Mutations in an antibody Fv modelled against a DUF3977 family protein

The target was a DUF3977 family protein from Paenibacillaceae.

Target sequence: MKYIEAGIGNRWWLRTEIEHADGTEEERRGAVGPIRIRSLYVRLWIGRRVYILDTRDGWKSGRKRQKRFKLVLGLCSF

Starting heavy (HC) and light (LC) variable domains, each numbered sequentially: VH: EVQLVESGGGLVQPGGSLRLSCAASGFTFSNYEMHWVRQAPGKGLEWVAYIDPEDGDTDYADSVKGRFTISADTSKNTAYLQMNSLRAEDTAVYYCSRSRSFIPDLRAFQYWGQGTLVTVSS VL: DIQMTQSPSSLSASVGDRVTITCRASQAIYRSLAWYQQKPGKAPKLLIYAADNLKSGVPSRFSGSGSGTDFTLTISSLQPEDFATYYCQSVSDDWTFGQGTKVEIK

Folding the sequences together gives this model.
């Protein structure tokens, strides 16, 4: 599977994380195709809360002790 | 290749202290959360602690709160578990593991080290 | 504090059998559940995340189902290499493991 992610903050990043069939992992700069969308997801750190929504896997929230703002927009591709 | 290598286990007396290390490689350390999970001989898995190296956020299992401290050194890509006031029930193989997000709800613990044995005995 | 209860604690089955292991959470964790395989002397290996997502490289005979509080791991045709202890884990607001299920060959 591939995970293509864009971050929001002082530093923008666009990356692709590739999970290979043998369980090894590779991280590449930018969006790497081909893309066959499995799901879209959002991860939001705001205050002491973290919110995660995935269009296939559902939502989750949690609590952190540290305050921050961070937004990750991503897609999971076959 | 993602690699996690635990070290620092050994024999220690009750009431003693020990520091475990988890050396990480093959990934951007600050993008992931690090966990310690232990397994007593012949027993199941027990989560112990986590740290987010980016902001230093931590949490602990009730069985170790106040006695164990997790930390990270991002310059060395290493997580640590300082274990104080050790008890016989802390005897276990200690694994470190990595999660992808603040909470490992999407990809869980997919990478594990080989473990380091801590024996607490008089 | 989420408690995870696995059933059965152990089972014996023959090669080719369909094996089912269940896991129950003490409160709703929705889809925040993982399954692991562990062989003696080795670290656990992730099989399934988010209740039903097969990790890359895991054989297709493994599948997961469930949501909320009741979850199932299924091995559709047991193989000799599937001898192991299996653990479920909540990955919700905590990271609690079930007590494990040992799978032995008859």
């Amino acid at each position: 599977m591939k995970y293509i992610e864009a971050g929001i903050g002082n530093r923008w990043w666009l990356r692709t994380e590739i999970e290979h069939a043998d369980g090894t992992e590779e991280e590449r700069r930018g969006a790497v195709g081909p893309i066959r969308i499995r799901s879209l997801y959002v991860r939001l750190w705001i205050g002491r809360r973290v919110y995660i929504l995935d269009t296939r896997d559902g939502w989750k929230s949690g609590r952190k002790r540290q305050k921050r703002f961070k937004l990750v927009l991503g897609l999971c591709s076959f | 290749e993602v690699q996690l290598v635990e070290s620092g286990g050994g024999l220690v007396q009750p009431g003693g202290s020990l520091r475990l290390s988890c050396a990480a490689s093959g990934f951007t350390f600050s993008n992931y959360e690090m966990h310690w999970v232990r397994q007593a001989p012949g027993k199941g898995l027990e989560w112990v602690a986590y740290i987010d190296p980016e902001d230093g956020d931590t949490d602990y299992a009730d069985s170790v709160k106040g006695r164990f401290t997790i930390s990270a050194d991002t310059s060395k890509n290493t997580a640590y578990l300082q274990m104080n006031s050790l008890r016989a029930e802390d005897t276990a193989v200690y694994y470190c593991s990595r999660s992808r997000s603040f909470i490992p709800d999407l990809r869980a613990f997919q990478y594990w080290g080989q473990g380091t044995l801590v024996t607490v005995s008089s | 504090d989420i408690q995870m209860t696995q059933s059965p604690s152990s089972l014996s089955a023959s090669v080719g059998d369909r094996v089912t292991i269940t896991c129950r959470a003490s409160q709703a964790i929705y889809r925040s559940l993982a399954w692991y395989q562990q062989k003696p002397g080795k670290a656990p290996k992730l099989l399934i995340y988010a209740a039903d997502n097969l990790k890359s490289g895991v054989p297709s005979r493994f599948s997961g189902s469930g949501s909320g509080t009741d979850f199932t791991l299924t091995i559709s045709s047991l193989q000799p290499e599937d001898f192991a202890t299996y653990y479920c884990q909540s990955v919700s607001d905590d990271w609690t493991f079930g007590q494990g299920t040992k799978v032995e060959i008859k």

All structures and binding effects were computed rather than measured, and may be mistaken.

Trial 1. HC Leu106 to Gln (CDR-H3) with LC Asn53 to Thr (CDR-L2) left computed binding about level, and neither was kept. HC Gln106 hydrogen-bonded to target Asp57, against which the leucine had packed. LC Thr53 still bonded to target Arg38 but no longer to target Asp57, so the polar gains and losses may have cancelled.

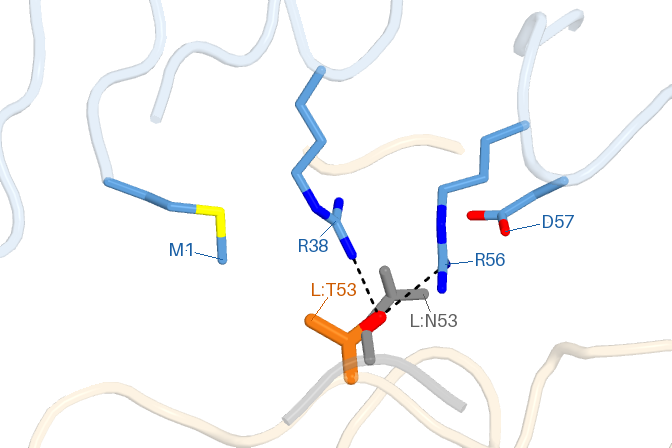
LC Asn53 to Thr near target Arg38 and Asp57, with the old side chain gray, the new one orange and target residues blue. These views use one predicted model apiece and draw its polar contacts as dashes; the text goes by what most predictions agree on, which may be fewer bonds.

Trial 2. HC Ile103 to Ala, Leu106 to Trp and Gln110 to Arg, all in CDR-H3, tied with the starting design in silico and were not retained. HC Ala103 gave up packing on target Lys60, and HC Trp106 lay against target Ile52 instead of Asp57. HC Arg110 formed salt bridges with target Glu19 and Glu25, but this charge pairing came with no net benefit.

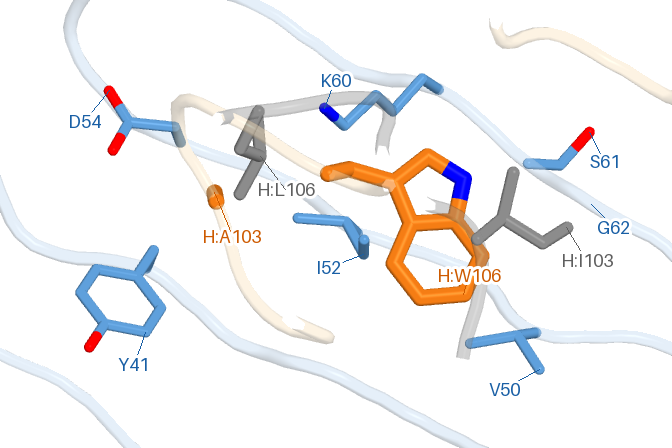
HC Leu106 to Trp and Ile103 to Ala near target Val50, Ile52 and Lys60, with the old binder laid onto the new pose.

Trial 3. With HC Glu54 to Pro, HC Asp57 to Leu, LC Tyr49 to Leu and LC Ala50 to Leu, the variant underperformed the starting design in silico. It could not be placed reliably on the target. In CDR-H2, HC Glu54 had paired with target Arg68 and Lys70, while HC Asp57 had bonded to the backbone of target Arg65. Removing acids from this basic patch was a plausible cost, as was removing the hydroxyl with which LC Tyr49 had bonded to target Tyr3.

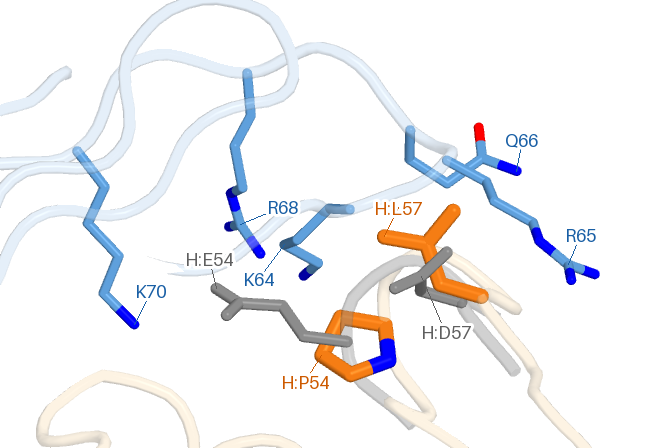
HC Asp57 to Leu and Glu54 to Pro, laid onto the earlier pose near target Arg65, Arg68 and Lys70.

Trial 4. Computed binding went down with HC Asp57 to Glu, HC Arg98 to Asn, HC Ser101 to Glu and LC Lys55 to Ser. The pose was too uncertain to interpret. HC Arg98 had formed salt bridges with target Glu17 and Glu25, which neutral asparagine could not reproduce. Glutamate preserved the charge of HC Asp57, but its extra length may have suited the target backbone less well.

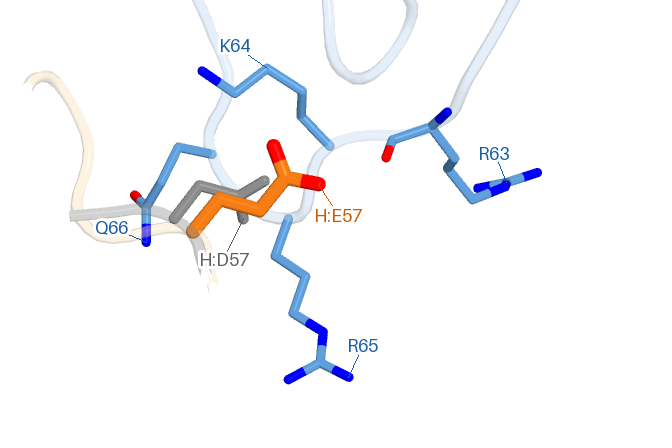
HC Asp57 to Glu, laid onto the earlier pose beside target Lys64, Arg65 and Gln66.

Trial 5. The combination of HC Asn31 to Thr, HC Arg100 to Gln, HC Phe102 to Gln and LC Ser92 to Asp scored far below the starting design in the prediction. No dependable binding arrangement emerged. HC Arg100 had paired with target Glu5 and Glu17, and HC Phe102 had covered target Val50 and the stretch from Gly62 to Lys64. The glutamines removed a charge and an aromatic surface from CDR-H3, and either loss could have mattered.

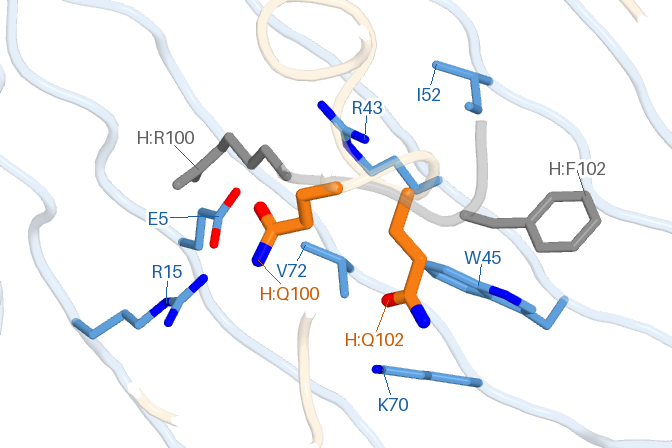
HC Phe102 to Gln and Arg100 to Gln, laid onto the earlier pose near target Glu5, Arg43 and Ile52.

Trial 6. HC Ile103 to Ala with Leu106 to Phe came out ahead in the prediction, and both were carried forward. HC Phe106 packed along target Gly58, Trp59 and Lys60, where a flat ring could plausibly cover more surface than leucine had on target Asp57. HC Ala103 left target Lys60 and only grazed Val50, perhaps making room. The same alanine had been part of the tie in trial 2, which pointed to the phenylalanine without isolating it.

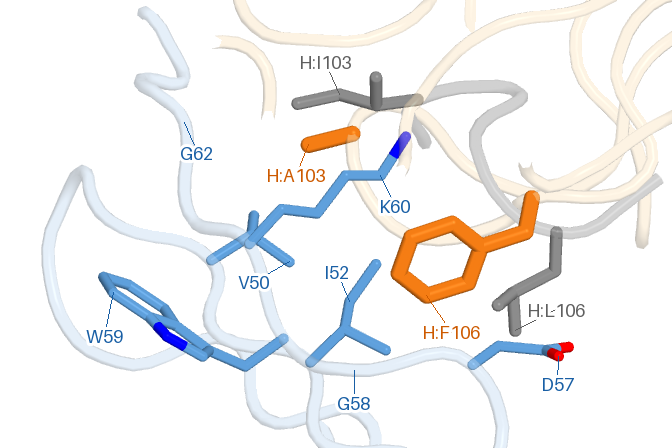
HC Leu106 to Phe and Ile103 to Ala near target Gly58, Trp59 and Lys60.

Trial 7. HC Ala103 to Leu, HC Phe106 to Leu, HC Gln110 to His and LC Tyr30 to Gly gave a variant less likely to bind, by the model, than the best design so far. Neither leucine held a lasting contact, so nothing replaced the ring's packing on target Gly58 to Lys60. HC His110 also lacked the glutamine's hydrogen bond to target Glu19. LC position 30, in CDR-L1, stayed clear of the target throughout.

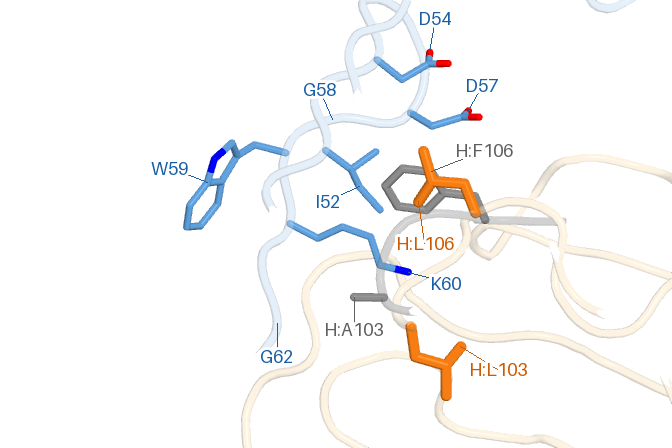
HC Phe106 to Leu and Ala103 to Leu near target Ile52, Trp59 and Lys60.

Trial 8. HC Ser101 to Ile, Phe102 to Met and Phe106 to Ile lowered computed binding. HC Met102 packed on target Val50 and Ile52, whereas its predecessor had lacked a stable contact since trial 6. However, HC Ile101 only brushed the surface, HC Ile106 lost the ring's packing, and the salt bridge from HC Asp55 to target Lys64 disappeared. The new hydrophobic contact apparently did not compensate.

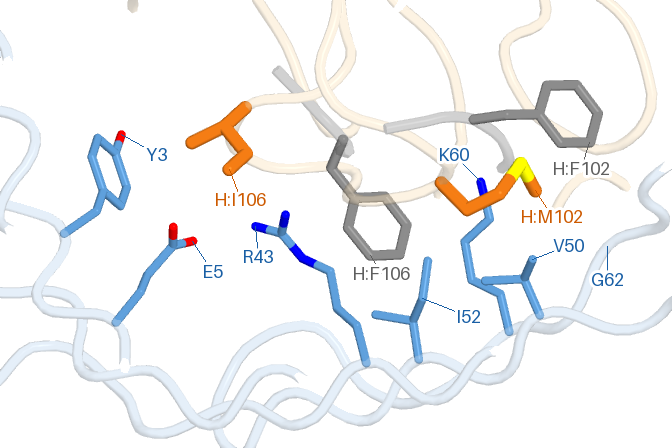
HC Phe102 to Met and Phe106 to Ile near target Val50, Ile52 and Lys60, with the old binder laid onto the new pose.

Trial 9. With HC Pro104 to Tyr, HC Phe106 to Pro and LC Ser32 to Glu, the design fell far behind in the prediction. HC Pro104 had rested on target Arg43, Val50 and Ile52; the tyrosine retained Ile52 but otherwise lay against target Asp54 and Asp57. HC Pro106 made no sustained contact. Moving a proline within CDR-H3 may have distorted the loop, outweighing a new salt bridge from LC Glu32 to target Lys60.

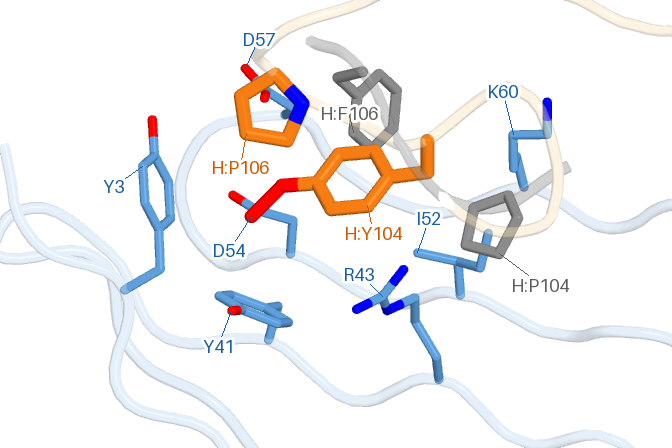
HC Pro104 to Tyr and Phe106 to Pro near target Arg43, Ile52 and Asp57.

Trial 10. Computed binding went up with HC Pro53 to Leu, HC Thr58 to Ile and LC Ser32 to Asp, and this became the best design so far. LC Asp32 packed on target Lys60, which the serine had scarcely reached, placing an acid beside a base. In CDR-H2, HC Leu53 stayed off the target and HC Ile58 lost a backbone hydrogen bond to target Arg65. The pose shifted, with HC Asn31 gaining bonds to target Glu17 and Glu27 while HC Thr28 lost its hold on the latter. No single mutation could be credited.

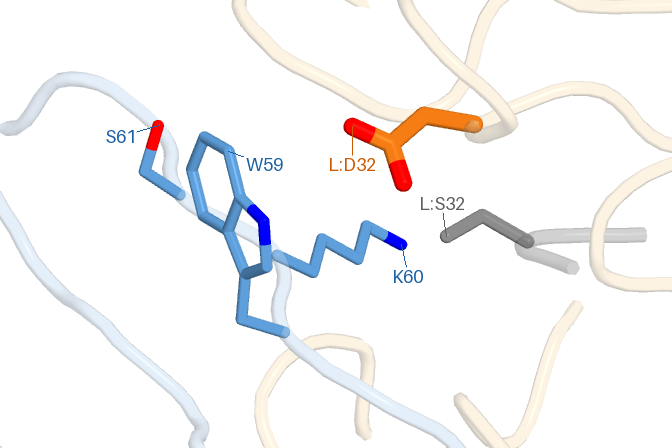
LC Ser32 to Asp beside target Trp59, Lys60 and Ser61.

Trial 11. HC Arg100 to Val with Tyr111 to Thr underperformed the best design so far by a wide margin in silico. The short, uncharged valine lost the salt bridges to target Glu5 and Glu17, and the pose moved. Neither relief from the like charges of target Arg15 and Arg43 nor a hydrogen bond from HC Thr111 to target Glu25 appeared to make up for this.

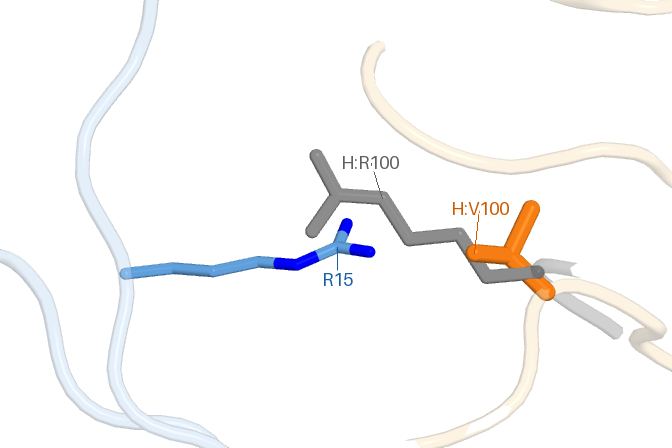
HC Arg100 to Val near target Arg15, with the old binder laid onto the new pose.

Trial 12. HC Phe27 to His, Asp55 to Glu and Pro104 to Tyr sent computed binding sharply down. HC His27, in CDR-H1, lost most of the packing on target Glu25. Yet HC Glu55 kept the bonds to target Trp45, Lys64 and Arg68 and added a salt bridge to Lys70, and HC Tyr104 bonded to target Glu5. The pose shifted and HC Asp52 parted from target Lys64, but the contacts did not readily explain so large a drop.

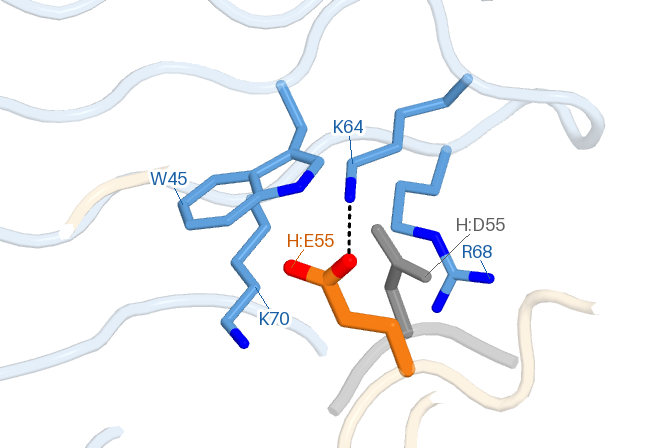
HC Asp55 to Glu among target Trp45, Lys64, Arg68 and Lys70.

Trial 13. After HC Tyr32 to Gly and Arg107 to Phe, the model rated the design less likely to bind. HC Tyr32, in CDR-H1, had hydrogen-bonded to target Glu25, while HC Arg107 had packed on target Tyr3 and paired with Glu17 and Glu19. In the shifted pose, neither replacement engaged the target consistently. Both lacked a side-chain hydrogen-bond donor, a likely disadvantage on this acidic surface.

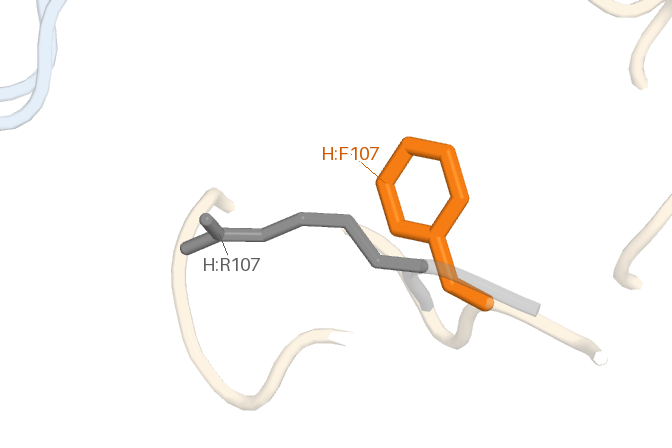
HC Arg107 to Phe, with the old binder laid onto the new pose and no target residue near enough to draw.

Trial 14. HC Thr28 to Leu with Phe106 to Tyr scored below the best design so far in the prediction. HC Leu28 made fuller contact than threonine, but set a nonpolar group against target Glu17, Glu25 and Glu26, and HC Asn31 lost its bond to target Glu27. HC Phe106 had packed on target Ile52, Asp57 and Lys60, whereas tyrosine retained only Lys60. Even an added hydroxyl may have spoiled the ring's fit.

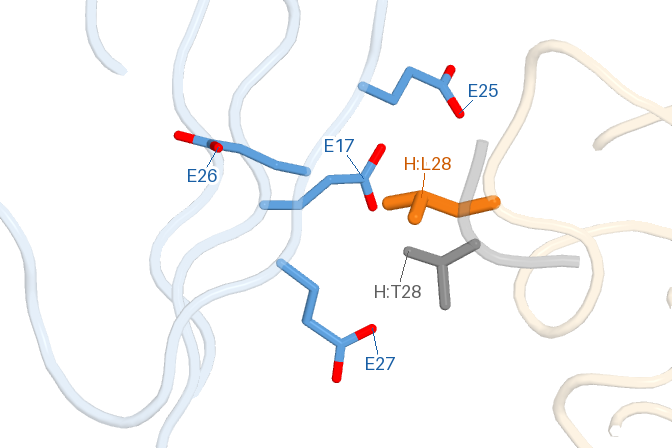
HC Thr28 to Leu beside target Glu17, Glu25, Glu26 and Glu27.

Trial 15. HC Thr28 to Arg, HC Tyr32 to Trp, HC Asp55 to Asn and LC Tyr30 to Asn came out far behind in the prediction. The model did not settle on a trustworthy complex. Asparagine preserved the size of HC Asp55 but not the charge that had paired with target Lys64, and tryptophan lacked the hydroxyl of HC Tyr32 that had faced target Glu25. Either could have contributed; the other mutated sites had been only in glancing contact.

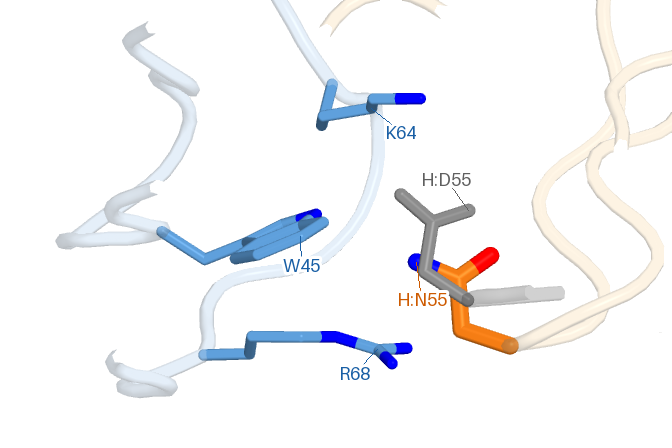
HC Asp55 to Asn, laid onto the earlier pose near target Trp45, Lys64 and Arg68.

Trial 16. HC Ala103 to Gly, HC Gln110 to Arg, LC Tyr30 to Gly and LC Trp95 to Phe (CDR-L3) outperformed the best design so far in silico and were all adopted. Their own contacts did not explain the gain, since HC Gly103 only skimmed target Tyr3 and Ile52 and the others had no persistent partner. The pose shifted, letting HC Tyr32 bond to target Glu17 and HC Thr28 to the backbone of target Glu27, while HC Arg100 left target Glu5. An indirect effect through loop flexibility was possible.

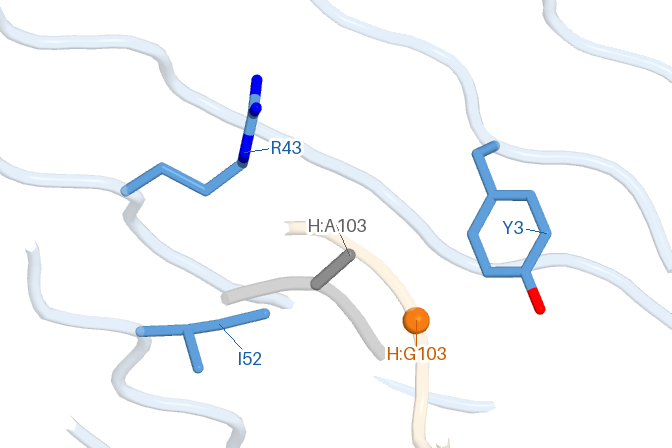
HC Ala103 to Gly near target Tyr3, Arg43 and Ile52.

Trial 17. Computed binding fell steeply with HC Asp57 to Leu, HC Arg100 to Ile, HC Arg107 to Tyr and LC Ser92 to Ala. The binder adopted a different pose. HC Leu57 packed on target Gln66 and Arg68 but lost the aspartate's bonds to the target backbone. HC Ile100 and Tyr107 disengaged, giving up the arginines' bonds to target Tyr3, Glu19 and the Arg63 backbone. LC Ala92 lacked the hydroxyl for bonding to target Arg49 and Ser61. These polar losses probably acted together.

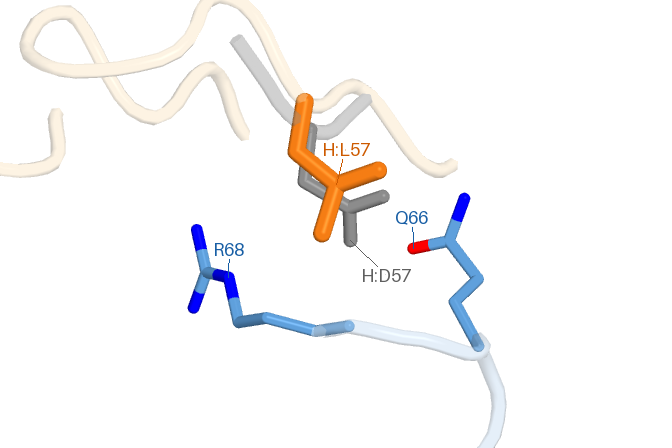
HC Asp57 to Leu near target Gln66 and Arg68, with the old binder laid onto the new pose.

The design from trial 16 was the best overall, scoring far above the start in predicted binding, with a confidently modelled interface. It carried HC Leu53, Ile58, Gly103, Phe106 and Arg110, and LC Gly30, Asp32 and Phe95.

Final sequences: VH: EVQLVESGGGLVQPGGSLRLSCAASGFTFSNYEMHWVRQAPGKGLEWVAYIDLEDGDIDYADSVKGRFTISADTSKNTAYLQMNSLRAEDTAVYYCSRSRSFGPDFRAFRYWGQGTLVTVSS VL: DIQMTQSPSSLSASVGDRVTITCRASQAIGRDLAWYQQKPGKAPKLLIYAADNLKSGVPSRFSGSGSGTDFTLTISSLQPEDFATYYCQSVSDDFTFGQGTKVEIK

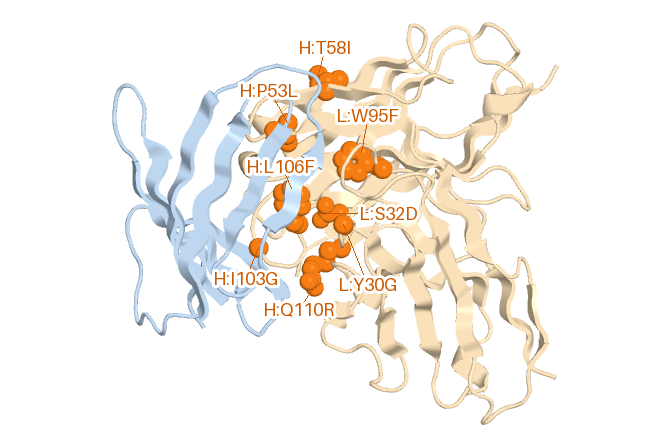
The final complex, with the target pale blue, the binder pale orange and side chains differing from the start as orange spheres.

Because mutations were always combined, preferences at single positions remained inferences. Against target Glu17, Glu19, Glu25 and Glu27, the predictions favored hydrogen-bond donors and positive charge, supplied by HC Asn31, Tyr32, Arg98 and Arg100. Against the basic loop from target Lys64 to Arg68, they favored short acids at HC 52, 55, 57 and 59. Between these regions, they favored HC Phe102 and Pro104 on target Tyr3, a small residue at HC 103, and phenylalanine at HC 106, finally seated on target Val50, Ile52 and Lys60 to Gly62. HC Arg107 and LC Ser92 supplied bonds to the adjoining target backbone, and LC Asp93 paired with target Arg49.

The predictions argued against neutral replacements for HC Arg98, Arg100 or Arg107, lengthening or neutralizing HC Asp55 or Asp57, changing HC Tyr32, and tyrosine at HC 104. No other residue tried at HC 106, even another aromatic, appeared in an improved design. They favored preserving these charge pairings and close fits over adding an isolated salt bridge or more hydrophobic bulk.